Mutating a nanobody against a PepSY domain-containing protein

The target is a PepSY domain-containing protein from Pseudomonadota, possibly a single domain of it, with this sequence: MIWKTSALLVLLALSFPAWAGEADHDRARRALEEGRILPLGQILARAEAAYPGQLIEAELEDERGTLVYELKVLAKDGRLLKLYYDAATGEVLKVRQK

The site spans helices, strands and adjoining loops, where hydrophobic side chains lie among charged and polar ones. The binder is a nanobody (VHH) that starts as: QVQLVETGGGLVQPGGSLKLSCAASGSTSSIARQGWYRQAPGKQRELVATMTSSGSTYSEDSVKGRFTISRDNAKNTVYLQMNSLKPEDTAVYYCNAIDEYLPPKIYWGQGTQVTVSS

Predicted complex (target, then binder):
Amino acid sequence: MIWKTSALLVLLALSFPAWAGEADHDRARRALEEGRILPLGQILARAEAAYPGQLIEAELEDERGTLVYELKVLAKDGRLLKLYYDAATGEVLKVRQK
Amino acid sequence: QVQLVETGGGLVQPGGSLKLSCAASGSTSSIARQGWYRQAPGKQRELVATMTSSGSTYSEDSVKGRFTISRDNAKNTVYLQMNSLKPEDTAVYYCNAIDEYLPPKIYWGQGTQVTVSS
Repeated sequence: MIWKTSALLVLLALSFPAWAGEADHDRARRALEEGRILPLGQILARAEAAYPGQLIEAELEDERGTLVYELKVLAKDGRLLKLYYDAATGEVLKVRQK
Repeated sequence: QVQLVETGGGLVQPGGSLKLSCAASGSTSSIARQGWYRQAPGKQRELVATMTSSGSTYSEDSVKGRFTISRDNAKNTVYLQMNSLKPEDTAVYYCNAIDEYLPPKIYWGQGTQVTVSS
């Protein structure tokens, strides 16, 4: 139904391959220590209440200056969902099906 | 570097109770969330209940009021108290843990069989 908006999101996700995970890890730790983002556990609790399933992976991304938790969740019905949470507020920004 | 071992499964009659234990060892200080999943034959693994390090819990609707997740921090052990068991609860139950690293590491136990049958 709403899956066709995914092309734009894919482009944003593809912009940051290759070892960005280690730099993001250090930035995530600093942001957490400075109180700029919520801990992953809090984000997972919110995601699970709304989109119960099995977490496959999680990343912290910088999307034009906004830190975003990107979660890949295997839903109960077998669909793979990508969930995007504002890391500072814990608000869901978008949900996409793969 | 976390190992999870489930115990407490078994055969029980409908209406009965079991308490599952998930003992964690290794580098347990960074755990963000622990939980229980189950998988019945021929079905996809499904979420049962979770608890975050801050104590927030979630339980699936099908087990709400019957199953309770809890933990003993001194023993690094998470429990699933299962009451009013039904044949539909028959499955292998897996313990799961997710750490606070980014990307997080996700840990699974080997599973323990729960069979509810008369």

All structures and binding effects described here are computed, and none is measured. Numbering is sequential along each chain and follows no antibody scheme. Each variant is made from and compared with the reference, the best design so far.

1. What does P104G do in the binder's CDR3, where proline rests against target L40 and A58? The variant ranks lower. It has no reliable modelled pose, but glycine probably gives up hydrophobic contact and loosens the loop.

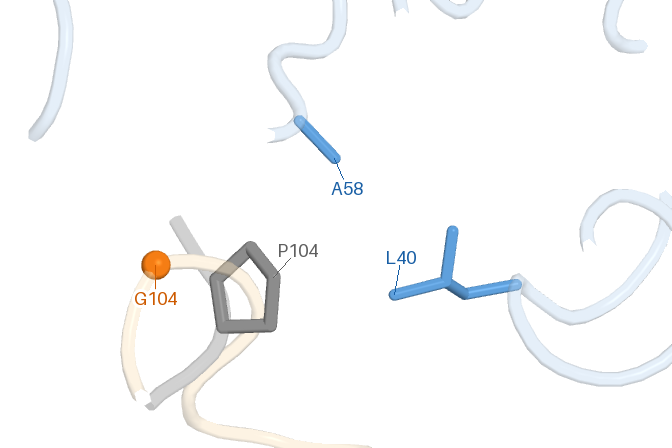
P104G is laid onto the earlier pose beside target L40 and A58, with the old side chain gray, the new residue orange and target residues blue. Here and below, any dashes link polar atoms that lie close in one sampled model; the discussion ignores those that don't recur across predictions.

2. How does I106Q fare, replacing a CDR3 isoleucine that touches target L55 and I56? Predicted binding is greatly reduced, and the binder's placement is uncertain. A polar amide is likely a poor partner for this hydrophobic stretch of strand.

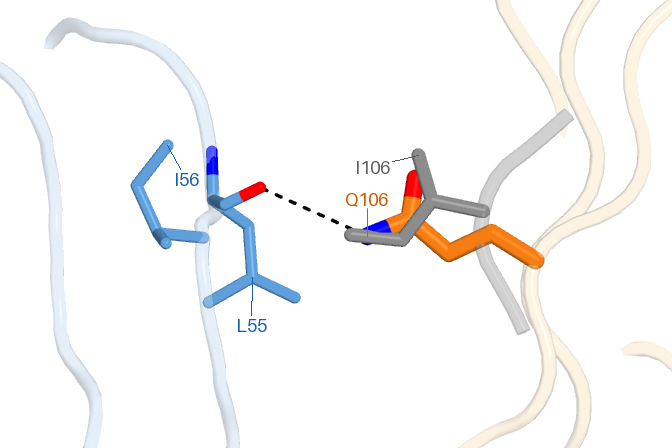
I106Q is shown with target L55 and I56.

3. What if P104W puts tryptophan in place of the CDR3 proline next to target L40 and A58? This variant is predicted to bind more weakly. Its contacts cannot be assigned with confidence, though the double ring may be too bulky for the space.

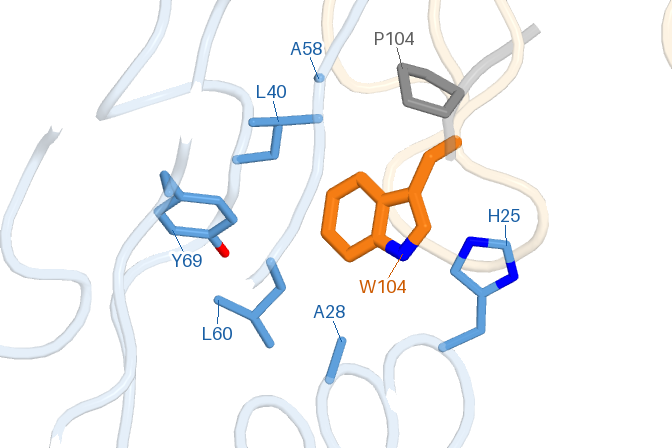
P104W appears among target H25, A28, L40, A58, L60 and Y69.

4. Binder D99 in CDR3 only grazes target L40, so what follows from reversing its charge with D99K? The design ranks far lower and yields no dependable pose. Aspartate's slight contact does not explain this; it may instead help shape the loop or balance nearby charge.

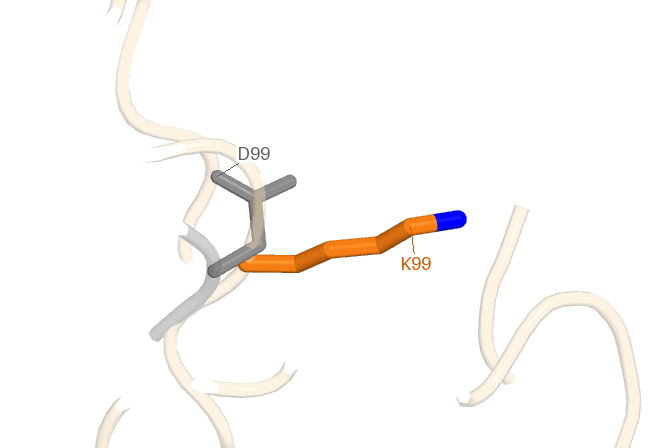
D99K is laid onto the earlier pose, with no target residue close enough to draw.

5. How does D99H compare at the same position on the fringe of target L40? Predicted binding is reduced relative to the reference, again without a trustworthy pose. Both replacements remove a short acidic side chain, which fits an indirect role for aspartate.

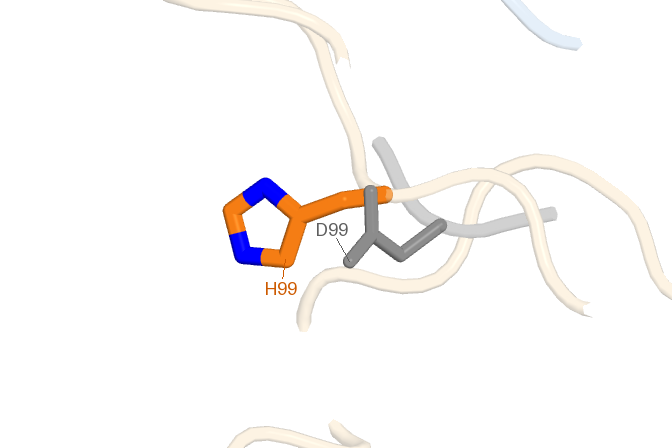
D99H is shown with no target residue in drawing range.

6. What comes of I98L, which exchanges a CDR3 isoleucine against target L44 and L55 for its isomer? The variant is predicted to bind much more weakly, and its pose is unresolved. Size and hydrophobicity hardly change, so the point at which the side chain branches probably matters.

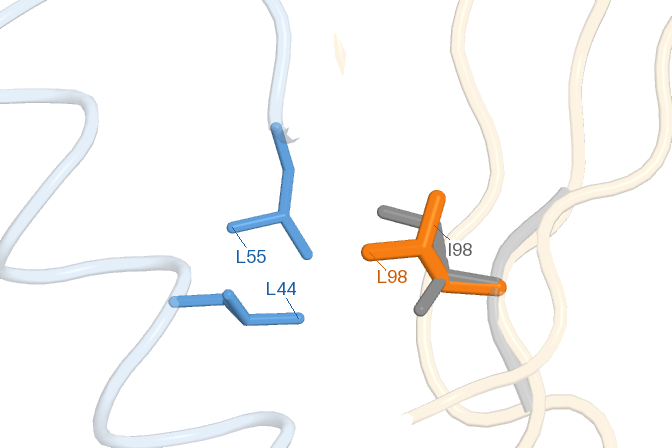
I98L sits beside target L44 and L55.

7. In CDR3, Y101 leans on target H25; what is the effect of Y101V? It ranks lower. No firm pose emerges, but valine may lack the reach and flat surface that tyrosine offers this helix.

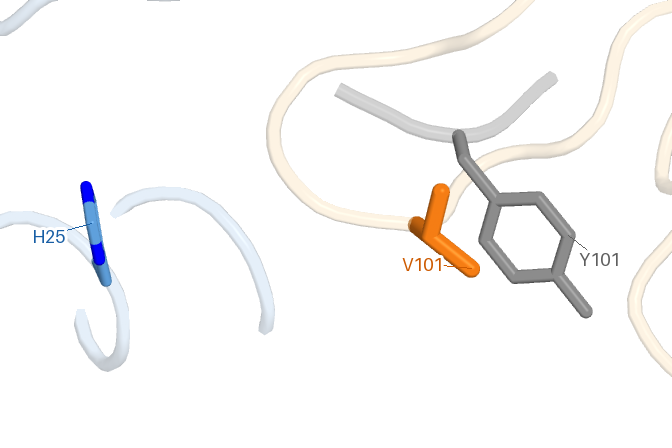
Y101V is drawn with target H25.

8. What happens when Y58F removes the hydroxyl from a CDR2 ring touching target E48, A49 and P52? Predicted binding is improved, and this becomes the reference. Phenylalanine keeps the same neighbours, while binder E100 loses its hydrogen bond to the backbone of target L40. These contacts do not explain the gain, though the hydroxyl may be costly to bury.

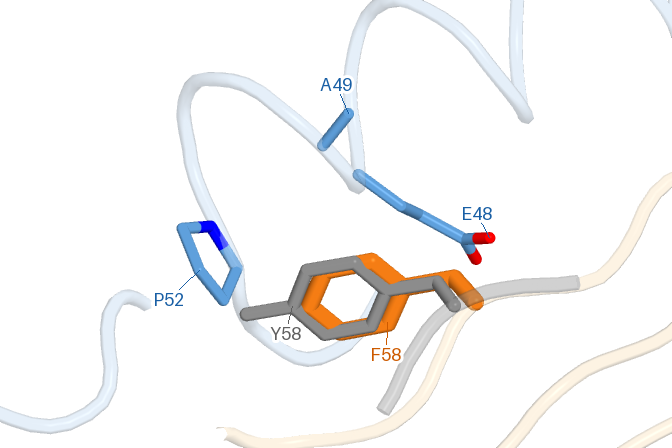
Y58F is shown against target E48, A49 and P52.

9. How does the design respond to P103R, at a CDR3 proline that just brushes target A58? It ranks far lower, with no convincing pose. Since proline makes so little contact, the cause may be lost loop rigidity or difficulty accommodating a long, charged arginine.

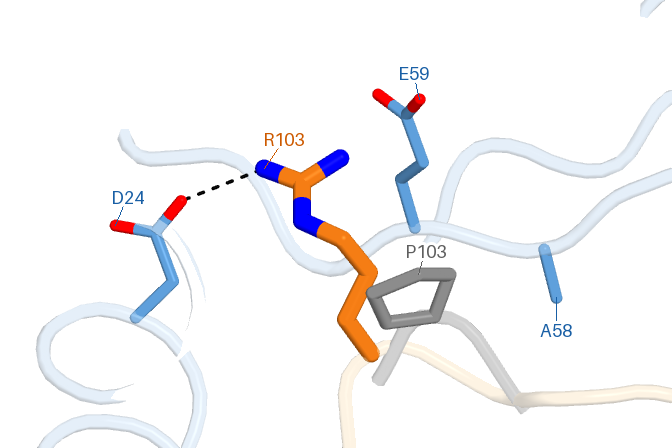
P103R appears near target D24, A58 and E59.

10. What does T52Y bring to CDR2, where the reference's threonine contacts target G41? The variant is predicted to bind more tightly, and the mutation is carried forward. Tyrosine lies along target L44, A45 and E48 and hydrogen-bonds to E48, which binder T50 no longer touches. Binder Y37 and E100 gain hydrogen bonds to the target backbone at L55 and L40 respectively, binder I98 reaches target L40, and binder F58 leaves target P52. The benefit may come from a more hydrophobic residue beside the helix or from this wider adjustment.

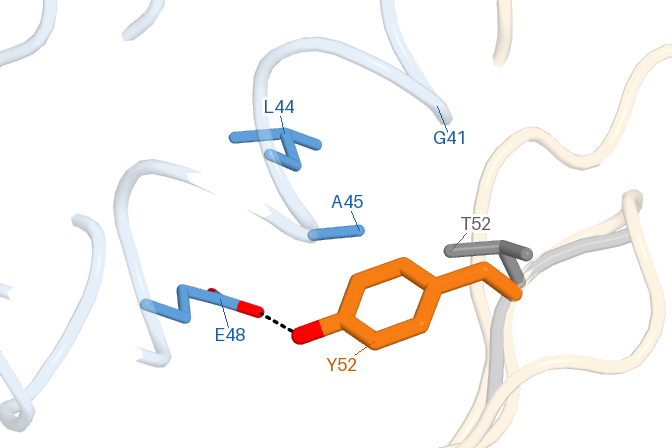
T52Y is shown with target G41, L44, A45 and E48.

11. With CDR3 residue L102 now against target H25, A28 and L60, what does L102H do? Predicted binding is sharply reduced. The nanobody adopts a different pose, in which histidine only skims target T66 and D86. A polar ring probably suits the original, largely hydrophobic patch poorly.

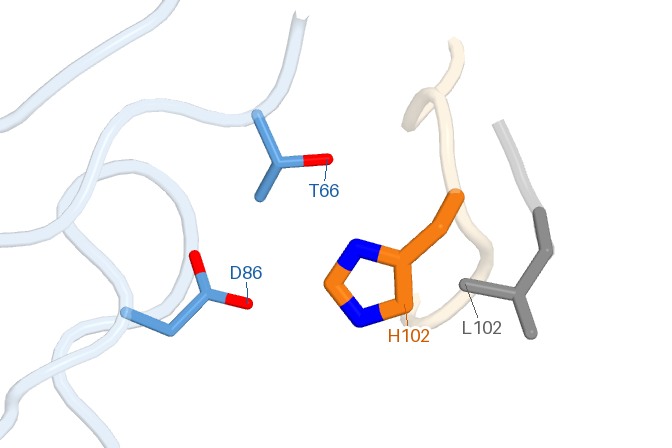
L102H is shown near target T66 and D86, with the old binder laid onto the new pose.

12. Where does P104I stand, with isoleucine replacing the CDR3 proline beside target L40 and A58? It ranks higher and becomes the reference. Isoleucine keeps those contacts and adds target E59 and Y69. Binder A32 now meets target L40, binder Y101 meets target R29, and binder I98 trades target L40 for L55, while binder E100 loses a hydrogen bond to the backbone of target G41. Isoleucine seems to fill a space that glycine leaves empty and tryptophan crowds.

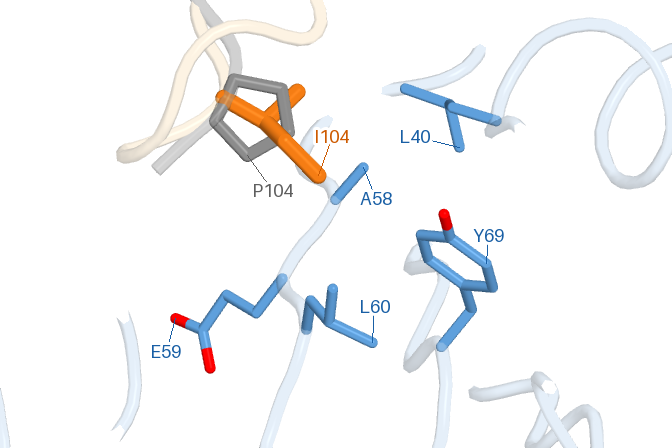
P104I lies among target L40, A58, E59, L60 and Y69.

13. E100 in CDR3 touches target L40 and hydrogen-bonds to its backbone, so how does E100W turn out? The variant is expected to bind far more weakly and cannot be placed reliably. Tryptophan's bulk or the lost charge may be responsible. The hydrogen bond alone is a doubtful explanation, since Y58F ranks higher despite losing it.

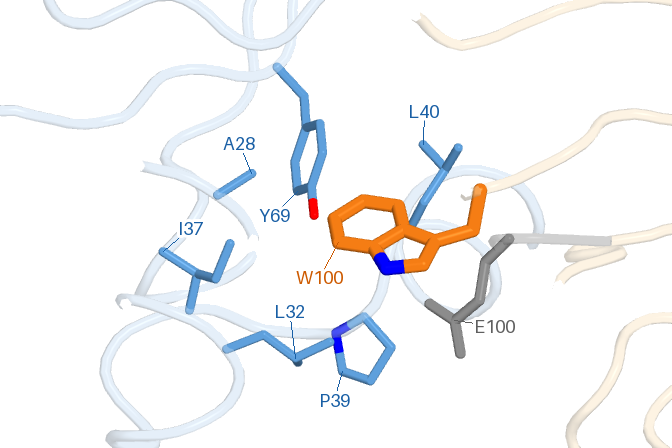
E100W is drawn with target A28, L32, I37, P39, L40 and Y69.

14. What about Y52V, replacing the CDR2 tyrosine that covers target L44, A45 and E48 and hydrogen-bonds to E48? Predicted binding is essentially unchanged, and the reference keeps tyrosine. Valine touches target G41, while binder T50 regains its contact and hydrogen bond with target E48. That may compensate, and it suggests that the advantage over threonine does not require an aromatic ring.

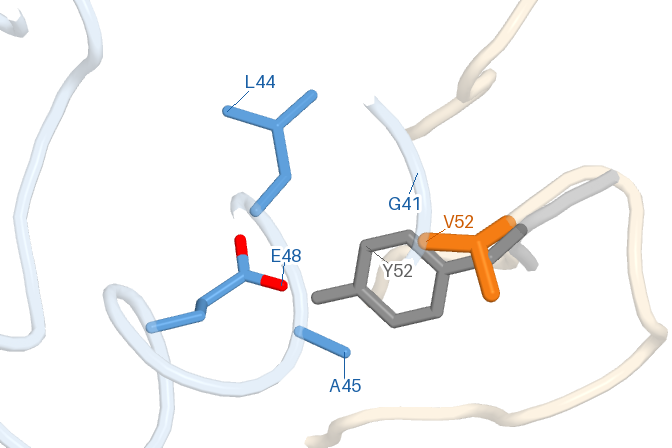
Y52V appears beside target G41, L44, A45 and E48.

15. What results from L102I, at a CDR3 leucine that contacts target H25, A28, R29 and L60 and hydrogen-bonds to R29 through its own backbone? The variant ranks lower. Isoleucine retains all these interactions, though binder framework residue W108 loses touch with target Q54. The local contacts do not explain the drop; altered branching may shift how the binder sits.

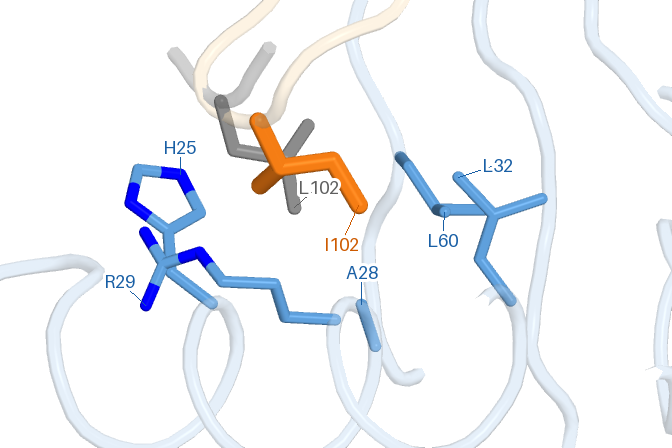
L102I is shown among target H25, A28, R29, L32 and L60.

16. How does A32R play out in CDR1, where alanine sits against target L40? Predicted binding is strongly reduced, and no clear pose is found. A long, charged side chain probably fits badly so close to this leucine.

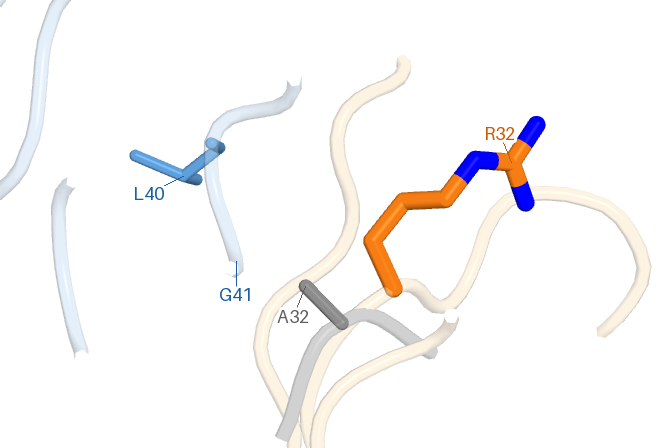
A32R is drawn beside target L40 and G41.

The best design overall carries Y58F+T52Y+P104I. It ranks far higher than the start, and its predicted interface is moderately confident. Its sequence is: QVQLVETGGGLVQPGGSLKLSCAASGSTSSIARQGWYRQAPGKQRELVATMYSSGSTFSEDSVKGRFTISRDNAKNTVYLQMNSLKPEDTAVYYCNAIDEYLPIKIYWGQGTQVTVSS

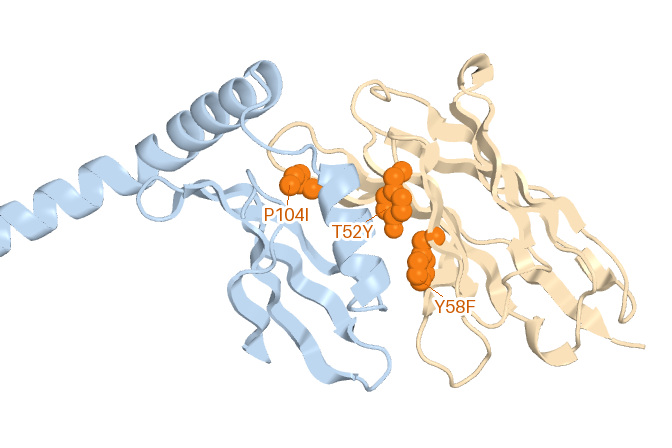
The whole final complex shows the target in pale blue, the binder in pale orange and the side chains from Y58F+T52Y+P104I as orange spheres.

What, then, does this target want from a binder? The predictions favor closely fitted aliphatic side chains in CDR3: I98 against target L44 and L55, L102 against target A28 and L60, I104 against target L40, A58 and Y69, and I106 against target L55. Shape appears to count as well as hydrophobicity, since even isomers rank lower at binder positions 98 and 102.

Along the target helix bearing E48, the predictions favor phenylalanine over tyrosine at binder position 58, and either tyrosine or valine at 52. The model also has salt bridges from binder R33 to target E48 and from binder E60 to target K76, along with framework contacts around target Q54, although no variant tests these.

Elsewhere in the binder, the predictions favor keeping a small A32, acidic D99 and E100, aromatic Y101 and rigid P103, even where direct contact is slight. The changes to avoid are polar groups at 102 and 106, glycine or tryptophan at 104, tryptophan at 100, and long, positively charged side chains at 32, 99 and 103.